# Shaping a nanobody against a bacterial JAB domain-containing protein

The surface covered by this nanobody, on a bacterial JAB domain-containing protein, comprised a helix face, neighbouring strands and a stretch of loop. All structures and binding effects described here were predicted by computation, not measured.

Target sequence: MNFRIDSDGLLKISEKALSVLQQYRQVGSRDKEAGGVLLGRYIQSSRDIVVDLVTHPMKHDIRKRYFFKKCREDHQNIVQTLWEESDGTCNYLGEWHSHPETFPSPSSHDIKEWKKVIEHTICDSDKLFFIIVGTKSIDVWVGCRTSLEIKKMIRC

Starting nanobody: QVQLVESGGGLVQAGGSLRLSCAASGFGNSINSMWWYRQAPGKEREWVAAITWSGGRTWYADSVKGRFTISRDNAKNTVYLQMNSLKPEDTAVYYCNVQLSPAGLADDGYWGQGTQVTVSA

Co-folded model of the target and the binder:
């Protein structure tokens, strides 16, 4: 599953990452909101970025029908472990969460939280990615640290 | 044990200059970036400047661009904030913050105790 970053670059969601995202669609009326972080690589020979995997909801996360809060330490331990195992090539790329709607848009709360992440995170890239998993959709937004703008990406 | 110590604050007239320092100890080779924040009385804490530890890339809030310069000395594990053309609006407690490698869910990072900067009219 691919999304356009710019004229030369794609965000590529791997089958492994996609499998986890699809597992957490809130298709049941009692399914709780899920979320996690995106992990992957900047491709050296192109402007492409690959989401190799995502973290899944963890033991100390707070999960409700319309609310998800990650336990920072649990998810960051995974980020740390994979970064070390990959000799620094597997990086934090952003975050994901589910919505119970078919084709959700980010709420004002989502936008506010994404702006905080963009402002307080420094990576080699100026861009961070945010995935919303609807019951029949997976959509991606990109945030730019320089502009603080958040834009919906085009699937291709 | 990790520690951050800010210094260099004080009272200065508008148009004057100050240089803040933040010395980091106990972090080893873990530092990804160092940050300056400020908080005026009755206001929310706001981001001012940031620098990457390895690449030296810098970012500034719009309110301080062209007046403030962040720099680092990796041998001393120290970050500096050179503040020029100071305005009364720059009056605040200035905080140093460290974010660790790898970049990620460093939602709070590590904070110093702060240093007071007061700019008189």
């Amino acid at each position: 599953m691919n999304f356009r970053i710019d004229s030369d670059g794609l965000l590529k969601i791997s089958e492994k990452a996609l499998s986890v995202l699809q597992q957490y669609r809130q298709v049941g009326s009692r399914d709780k909101e899920a979320g996690g972080v995106l992990l992957g690589r900047y491709i050296q020979s192109s402007r492409d970025i690959v989401v190799d995997l995502v973290t899944h909801p963890m033991k100390h996360d707070i999960r409700k029908r319309y609310f998800f809060k990650k336990c920072r330490e649990d998810h960051q331990n995974i980020v740390q472990t994979l970064w070390e195992e990959s000799d620094g090539t597997c990086n934090y790329l952003g975050e994901w969460h589910s919505h119970p709607e078919t084709f959700p848009s980010p709420s004002s709360h989502d936008i506010k939280e994404w702006k905080k992440v963009i402002e307080h995170t420094i990576c080699d890239s100026d861009k961070l990615f945010f995935i919303i998993v609807g019951t029949k959709s997976i959509d991606v937004w990109v945030g730019c640290r320089t502009s603080l703008e958040i834009k919906k990406m085009i699937r291709c | 044990q990790v520690q951050l110590v800010e210094s260099g604050g004080g009272l200065v007239q508008a148009g004057g200059s100050l240089r803040l320092s933040c010395a980091a100890s106990g972090f080893g080779n873990s530092i990804n970036s160092m940050w300056w924040y400020r908080q005026a009385p009755g206001k929310e804490r706001e981001w001012v400047a940031a620098i990457t530890w390895s690449g030296g890339r810098t970012w500034y809030a719009d309110s301080v661009k062209g007046r403030f310069t962040i720099s680092r000395d990796n041998a001393k594990n120290t970050v500096y904030l050179q503040m020029n053309s100071l305005k009364p609006e720059d009056t605040a407690v200035y905080y140093c913050n460290v974010q660790l490698s790898p970049a990620g869910l460093a939602d709070d990072g590590y904070w110093g105790q702060g240093t007071q900067v007061t700019v008189s009219a």

Numbering runs sequentially along each chain, not by an antibody scheme. Initially, the binder's first two complementarity-determining loops, CDR1 and CDR2, gathered around target loop residue Ile122, while CDR3 lay along the target helix bearing Arg72, Gln76 and Trp83. Each variant was made from, and compared with, the best design so far, the incumbent.

## p.Asn32Trp and p.Ala106Gly

Together, p.Asn32Trp in CDR1 and p.Ala106Gly in CDR3 ranked far worse. Binder Asn32 had hydrogen-bonded to the backbone of target Ile122, while Ala106 grazed target Arg72. The variant could not be placed reliably, so contacts offered no explanation.

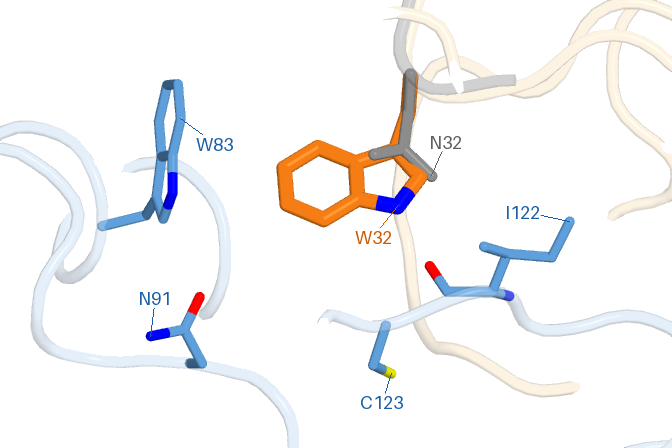
The p.Asn32Trp variant overlaid on the earlier pose, with the old side chain gray, the new one orange and target Trp83, Asn91, Ile122 and Cys123 blue. Throughout, dashed lines are the polar contacts of just the one model drawn; the text goes by what most predictions agree on, which may be fewer bonds.

## p.Trp35Leu, p.Ser54Arg and p.Gly104Thr

With one change per CDR, p.Trp35Leu, p.Ser54Arg and p.Gly104Thr ranked better, giving a new incumbent. The pose shifted: Leu35 gave up tryptophan's broad packing, and Thr104, like the glycine, made only glancing contact. Arg54 hydrogen-bonded to the target backbone at Asp87 and Gly88, where serine had lacked a steady partner. This variant alone could not apportion the credit.

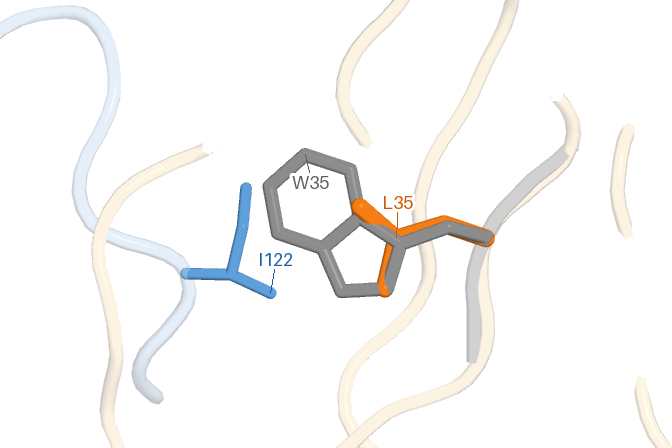
The p.Trp35Leu change beside target Ile122, with the old binder overlaid on the new pose.

## p.Gly55Phe

In CDR2, p.Gly55Phe came out behind in the prediction. A hydrogen bond from the binder backbone to target Asp124 gave way to ring packing, plausibly a poor exchange beside a carboxylate.

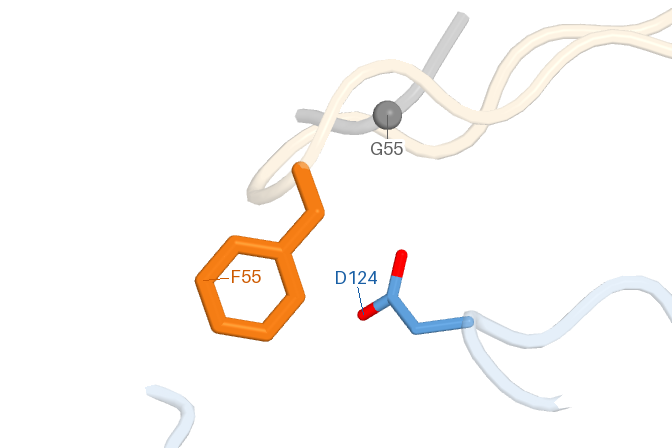
The p.Gly55Phe change beside target Asp124.

## p.Ser101Pro

The modelled interface improved with p.Ser101Pro in CDR3, which was kept. Proline lost serine's hydrogen bond to target Gln76 but still rested against target Val79, Gln80 and Trp83, and binder Asn29 gained hydrogen bonds with target Trp83 and Glu84. The compact, rigid ring may have steadied the loop on this partly hydrophobic helix face.

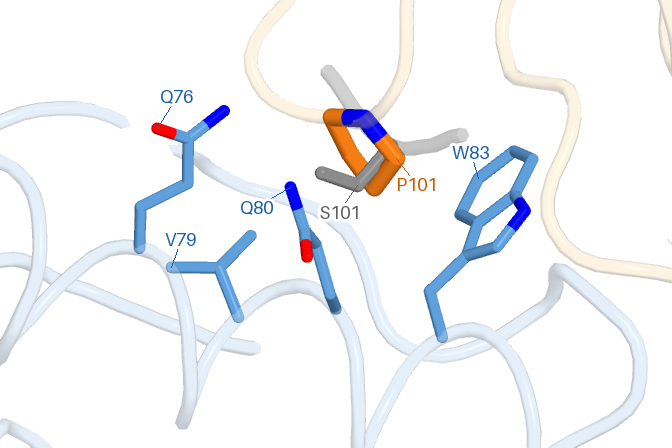
The p.Ser101Pro change with target Gln76, Val79, Gln80 and Trp83.

## p.Pro101Met

At the same position, p.Pro101Met ranked far worse. Methionine lay against target Gln76 and Val79 but left Gln80 and Trp83, and CDR1 lost contacts with target Glu84. Proline's shape apparently mattered more than hydrophobicity alone.

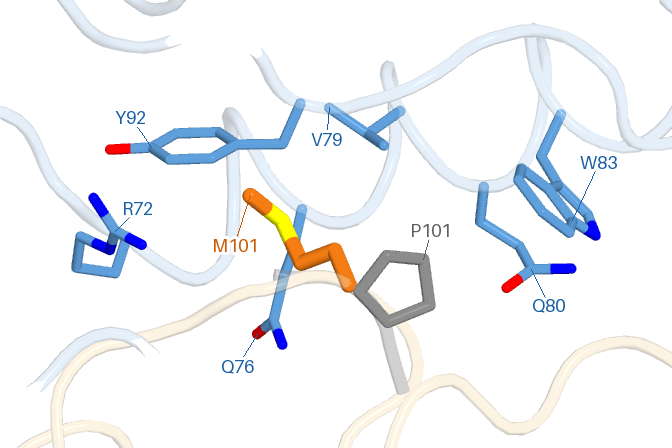
The p.Pro101Met change near target Gln76, Val79, Gln80 and Trp83.

## p.Leu35Trp

The CDR1 reversion p.Leu35Trp was predicted to be severely damaging. Both residues contacted target Ile122, but with tryptophan, CDR1 lost hydrogen bonds to target Trp83 and Glu84. This isolated leucine's value in the incumbent, whose shifted pose perhaps no longer suited a large ring.

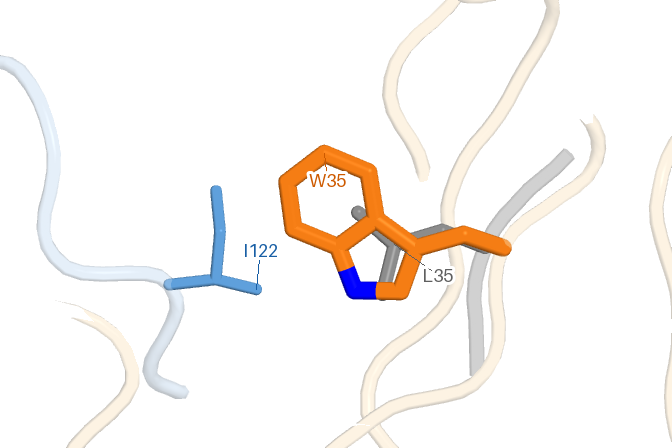
The p.Leu35Trp change beside target Ile122.

## p.Thr52Lys

The CDR2 variant p.Thr52Lys fell far behind in the prediction, with no dependable placement. Threonine had nestled against target Ile122, Cys123 and Asp124, hydrogen-bonding to the last. Lysine, despite its complementary charge, was probably too long for that niche.

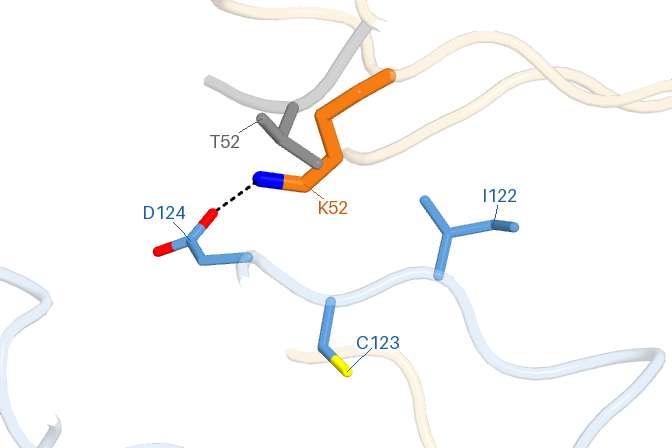
The p.Thr52Lys change with target Ile122, Cys123 and Asp124.

## p.Ile31Leu and p.Asp107Glu

Pairing p.Ile31Leu in CDR1 with p.Asp107Glu in CDR3 made the modelled interface deteriorate sharply. Binder position 31 lost its backbone hydrogen bond to target Trp83, and position 107 its salt bridge to target Arg72. Conservative changes preserve chemistry but alter branching or reach; either could have been responsible.

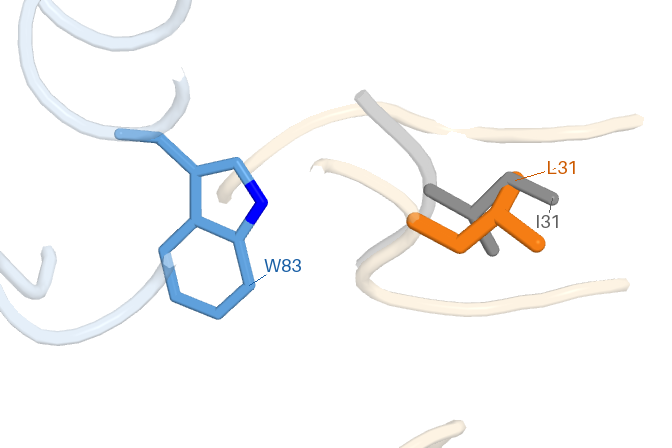
The p.Ile31Leu change beside target Trp83.

## p.Ala103Tyr

In CDR3, p.Ala103Tyr ranked worse. Alanine's backbone had hydrogen-bonded to that of target Ile122; tyrosine instead lay among target Val37, Arg72, His75, Gln76 and Tyr92. Binder Asn29 lost its hold on the helix, which may have outweighed the added packing.

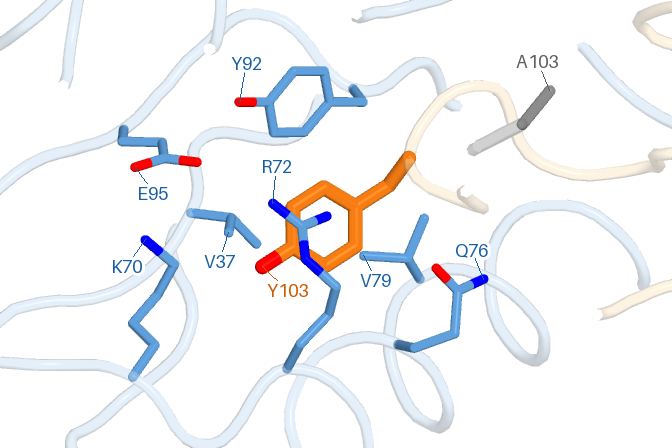
The p.Ala103Tyr change near target Val37, Arg72, Gln76 and Tyr92, with the old binder overlaid on the new pose.

## p.Asn29Thr, p.Ser30His and p.Arg54Tyr

Combining p.Asn29Thr and p.Ser30His in CDR1 with p.Arg54Tyr in CDR2 was predicted to be highly damaging. His30 preserved packing against target Glu84, but Thr29 lost asparagine's bonds to the helix, and Tyr54 lost arginine's to target Asp87 and Gly88. Both lost side chains suited backbone carbonyls as hydrogen-bond donors, though the individual effects remained unresolved.

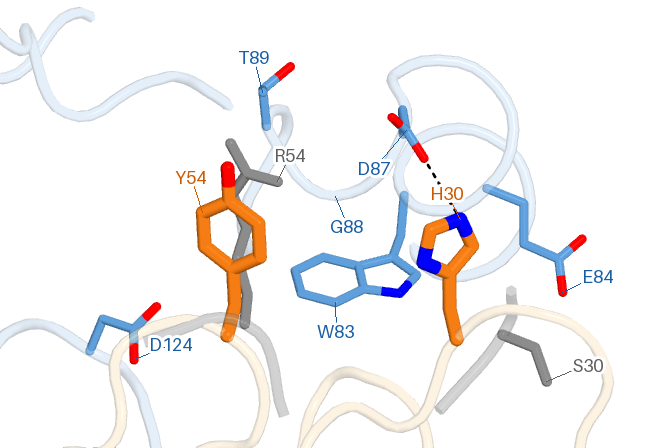
The p.Arg54Tyr and p.Ser30His changes near target Trp83, Glu84, Asp87, Gly88 and Asp124.

## p.Leu100Phe

The modelled interface deteriorated with p.Leu100Phe in CDR3. Phenylalanine retained packing against target Gln80 and added a backbone hydrogen bond to target Gln76. However, binder Asn29 and Ile31 lost bonds to the helix, suggesting that the larger ring disturbed CDR1.

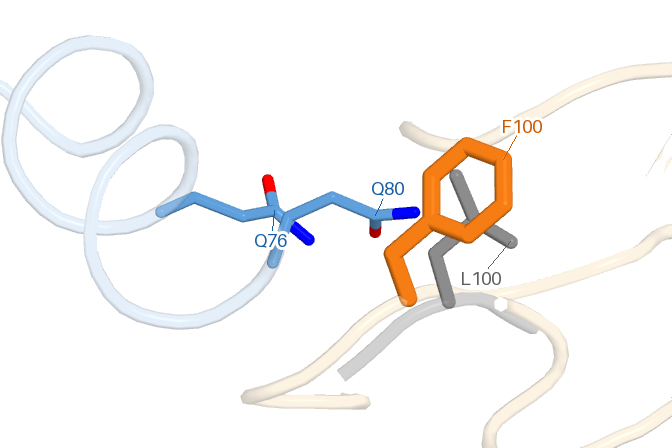
The p.Leu100Phe change with target Gln76 and Gln80.

## p.Ser33Arg and p.Leu105Asn

The variant carrying p.Ser33Arg in CDR1 and p.Leu105Asn in CDR3 ranked far worse, and its pose was uncertain. Ser33 had brushed target Ile122, and Leu105 had rested against it. A bulky charge or a polar amide might each have been unwelcome beside that hydrophobic residue.

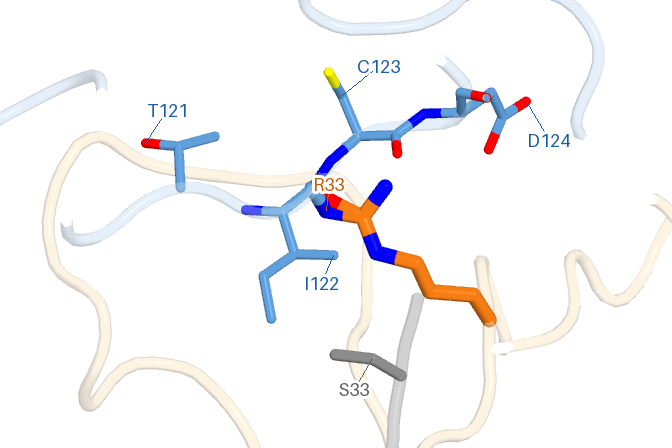
The p.Ser33Arg change with target Thr121, Ile122, Cys123 and Asp124.

## p.Asn32Trp and p.Ala106Gly

Applied to the current incumbent, p.Asn32Trp and p.Ala106Gly came out ahead in the prediction and were carried forward. Whereas Asn32 had contacted only target Trp83, Trp32 also reached target Asn91, Tyr92 and Cys123 and hydrogen-bonded to the Ile122 backbone. Gly106 gave up a faint contact with target His120.

An indole offers both a broad face and a hydrogen-bond donor, although its contribution was not separated from glycine's. This same pair had ranked far worse in the starting design; perhaps the intervening pose shift made room for it.

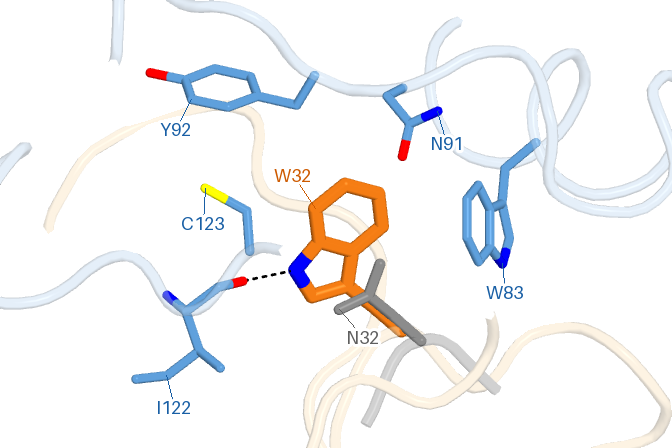
The p.Asn32Trp change with target Trp83, Asn91, Tyr92, Ile122 and Cys123.

## p.Ala50Trp, p.Gly106Trp and p.Asp108Ser

Introducing p.Ala50Trp in CDR2 with p.Gly106Trp and p.Asp108Ser in CDR3 left the variant far behind in the prediction, without a trustworthy pose. Of the replaced residues, only Ala50 had a steady partner, target Ile122. Crowding there was one possible cause.

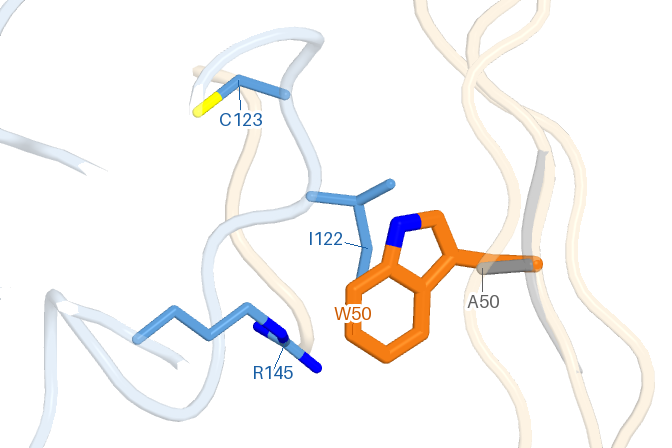
The p.Ala50Trp change overlaid on the earlier pose, with target Ile122, Cys123 and Arg145.

## p.Leu100Tyr

In CDR3, p.Leu100Tyr ranked far worse. Leucine had only skimmed target Gln76 and Gln80; tyrosine pressed against both, and its backbone bonded to Gln76. As with phenylalanine, CDR1 lost contacts with target Trp83 and Glu84, again suggesting that aromatic bulk here carried a cost elsewhere.

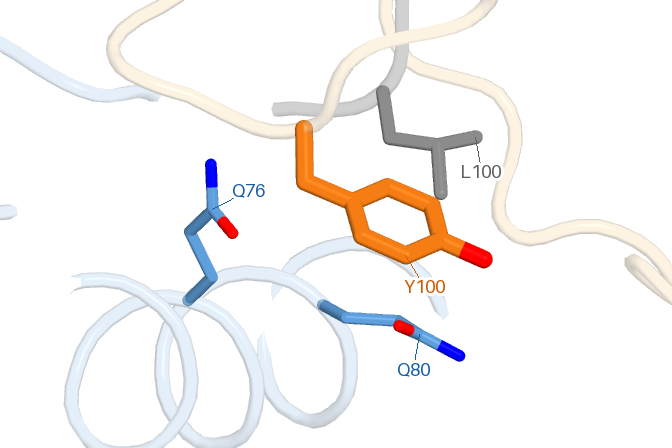
The p.Leu100Tyr change with target Gln76 and Gln80.

## p.Gly55Tyr and p.Ala103Ser

With p.Gly55Tyr in CDR2 and p.Ala103Ser in CDR3, the modelled interface deteriorated greatly. Tyr55 leaned on target Asp124, which glycine had grazed, while binder position 103 moved from target His75 and Gln76 to Ile122. A ring beside the carboxylate echoed p.Gly55Phe, but either change could have contributed.

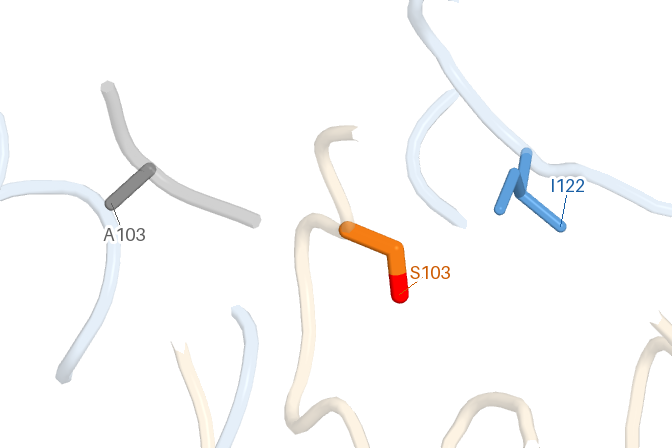
The p.Ala103Ser change beside target Ile122, with the old binder overlaid on the new pose.

## p.Thr104Gly

The CDR3 reversion p.Thr104Gly was predicted to be advantageous and was retained. Threonine had rested against target Arg72, whereas glycine's backbone hydrogen-bonded to target Arg72 and Glu95. Binder Asp108 also gained a salt bridge with that arginine. Removing the side chain probably let the backbone approach these charged groups, so a change inherited from a favorable combination had not necessarily been helpful itself.

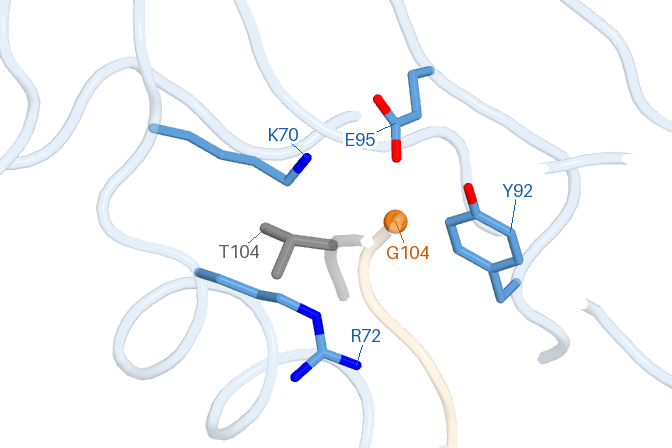
The p.Thr104Gly change with target Lys70, Arg72, Tyr92 and Glu95.

## The final design and what this target favored

That last incumbent was the overall best. It carried p.Asn32Trp, p.Trp35Leu, p.Ser54Arg, p.Ser101Pro and p.Ala106Gly, ranked far better than the start and had a confidently predicted interface.

Final nanobody: QVQLVESGGGLVQAGGSLRLSCAASGFGNSIWSMLWYRQAPGKEREWVAAITWRGGRTWYADSVKGRFTISRDNAKNTVYLQMNSLKPEDTAVYYCNVQLPPAGLGDDGYWGQGTQVTVSA

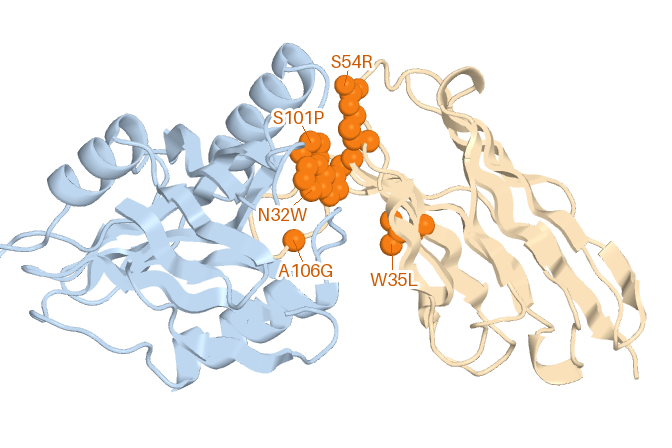
The final complex, with the target pale blue, the binder pale orange and side chains differing from the start as orange spheres.

The predictions favored a binder that held the target's helix and its Ile122 loop at once, with the broad aromatic Trp32 bridging them. On the helix side, they favored compact, rigid Pro101 and hydrogen bonds from binder Asn29 and the Ile31 backbone, with the long donor Arg54 reaching the backbone of target Asp87. Around target Ile122 and Asp124, the preferred binder presented small Ala50, short polar Thr52, the donor Arg57 and aromatic Trp59. Near target Arg72, it offered small Ala103 and Gly104, whose backbones made hydrogen bonds, and acidic Asp108.

The predictions disfavored aromatic bulk at binder positions 35, 55, 100 and 103, lysine at 52 and methionine at 101. Added local packing generally ranked worse when it cost CDR1 its contacts with target Trp83 and Glu84.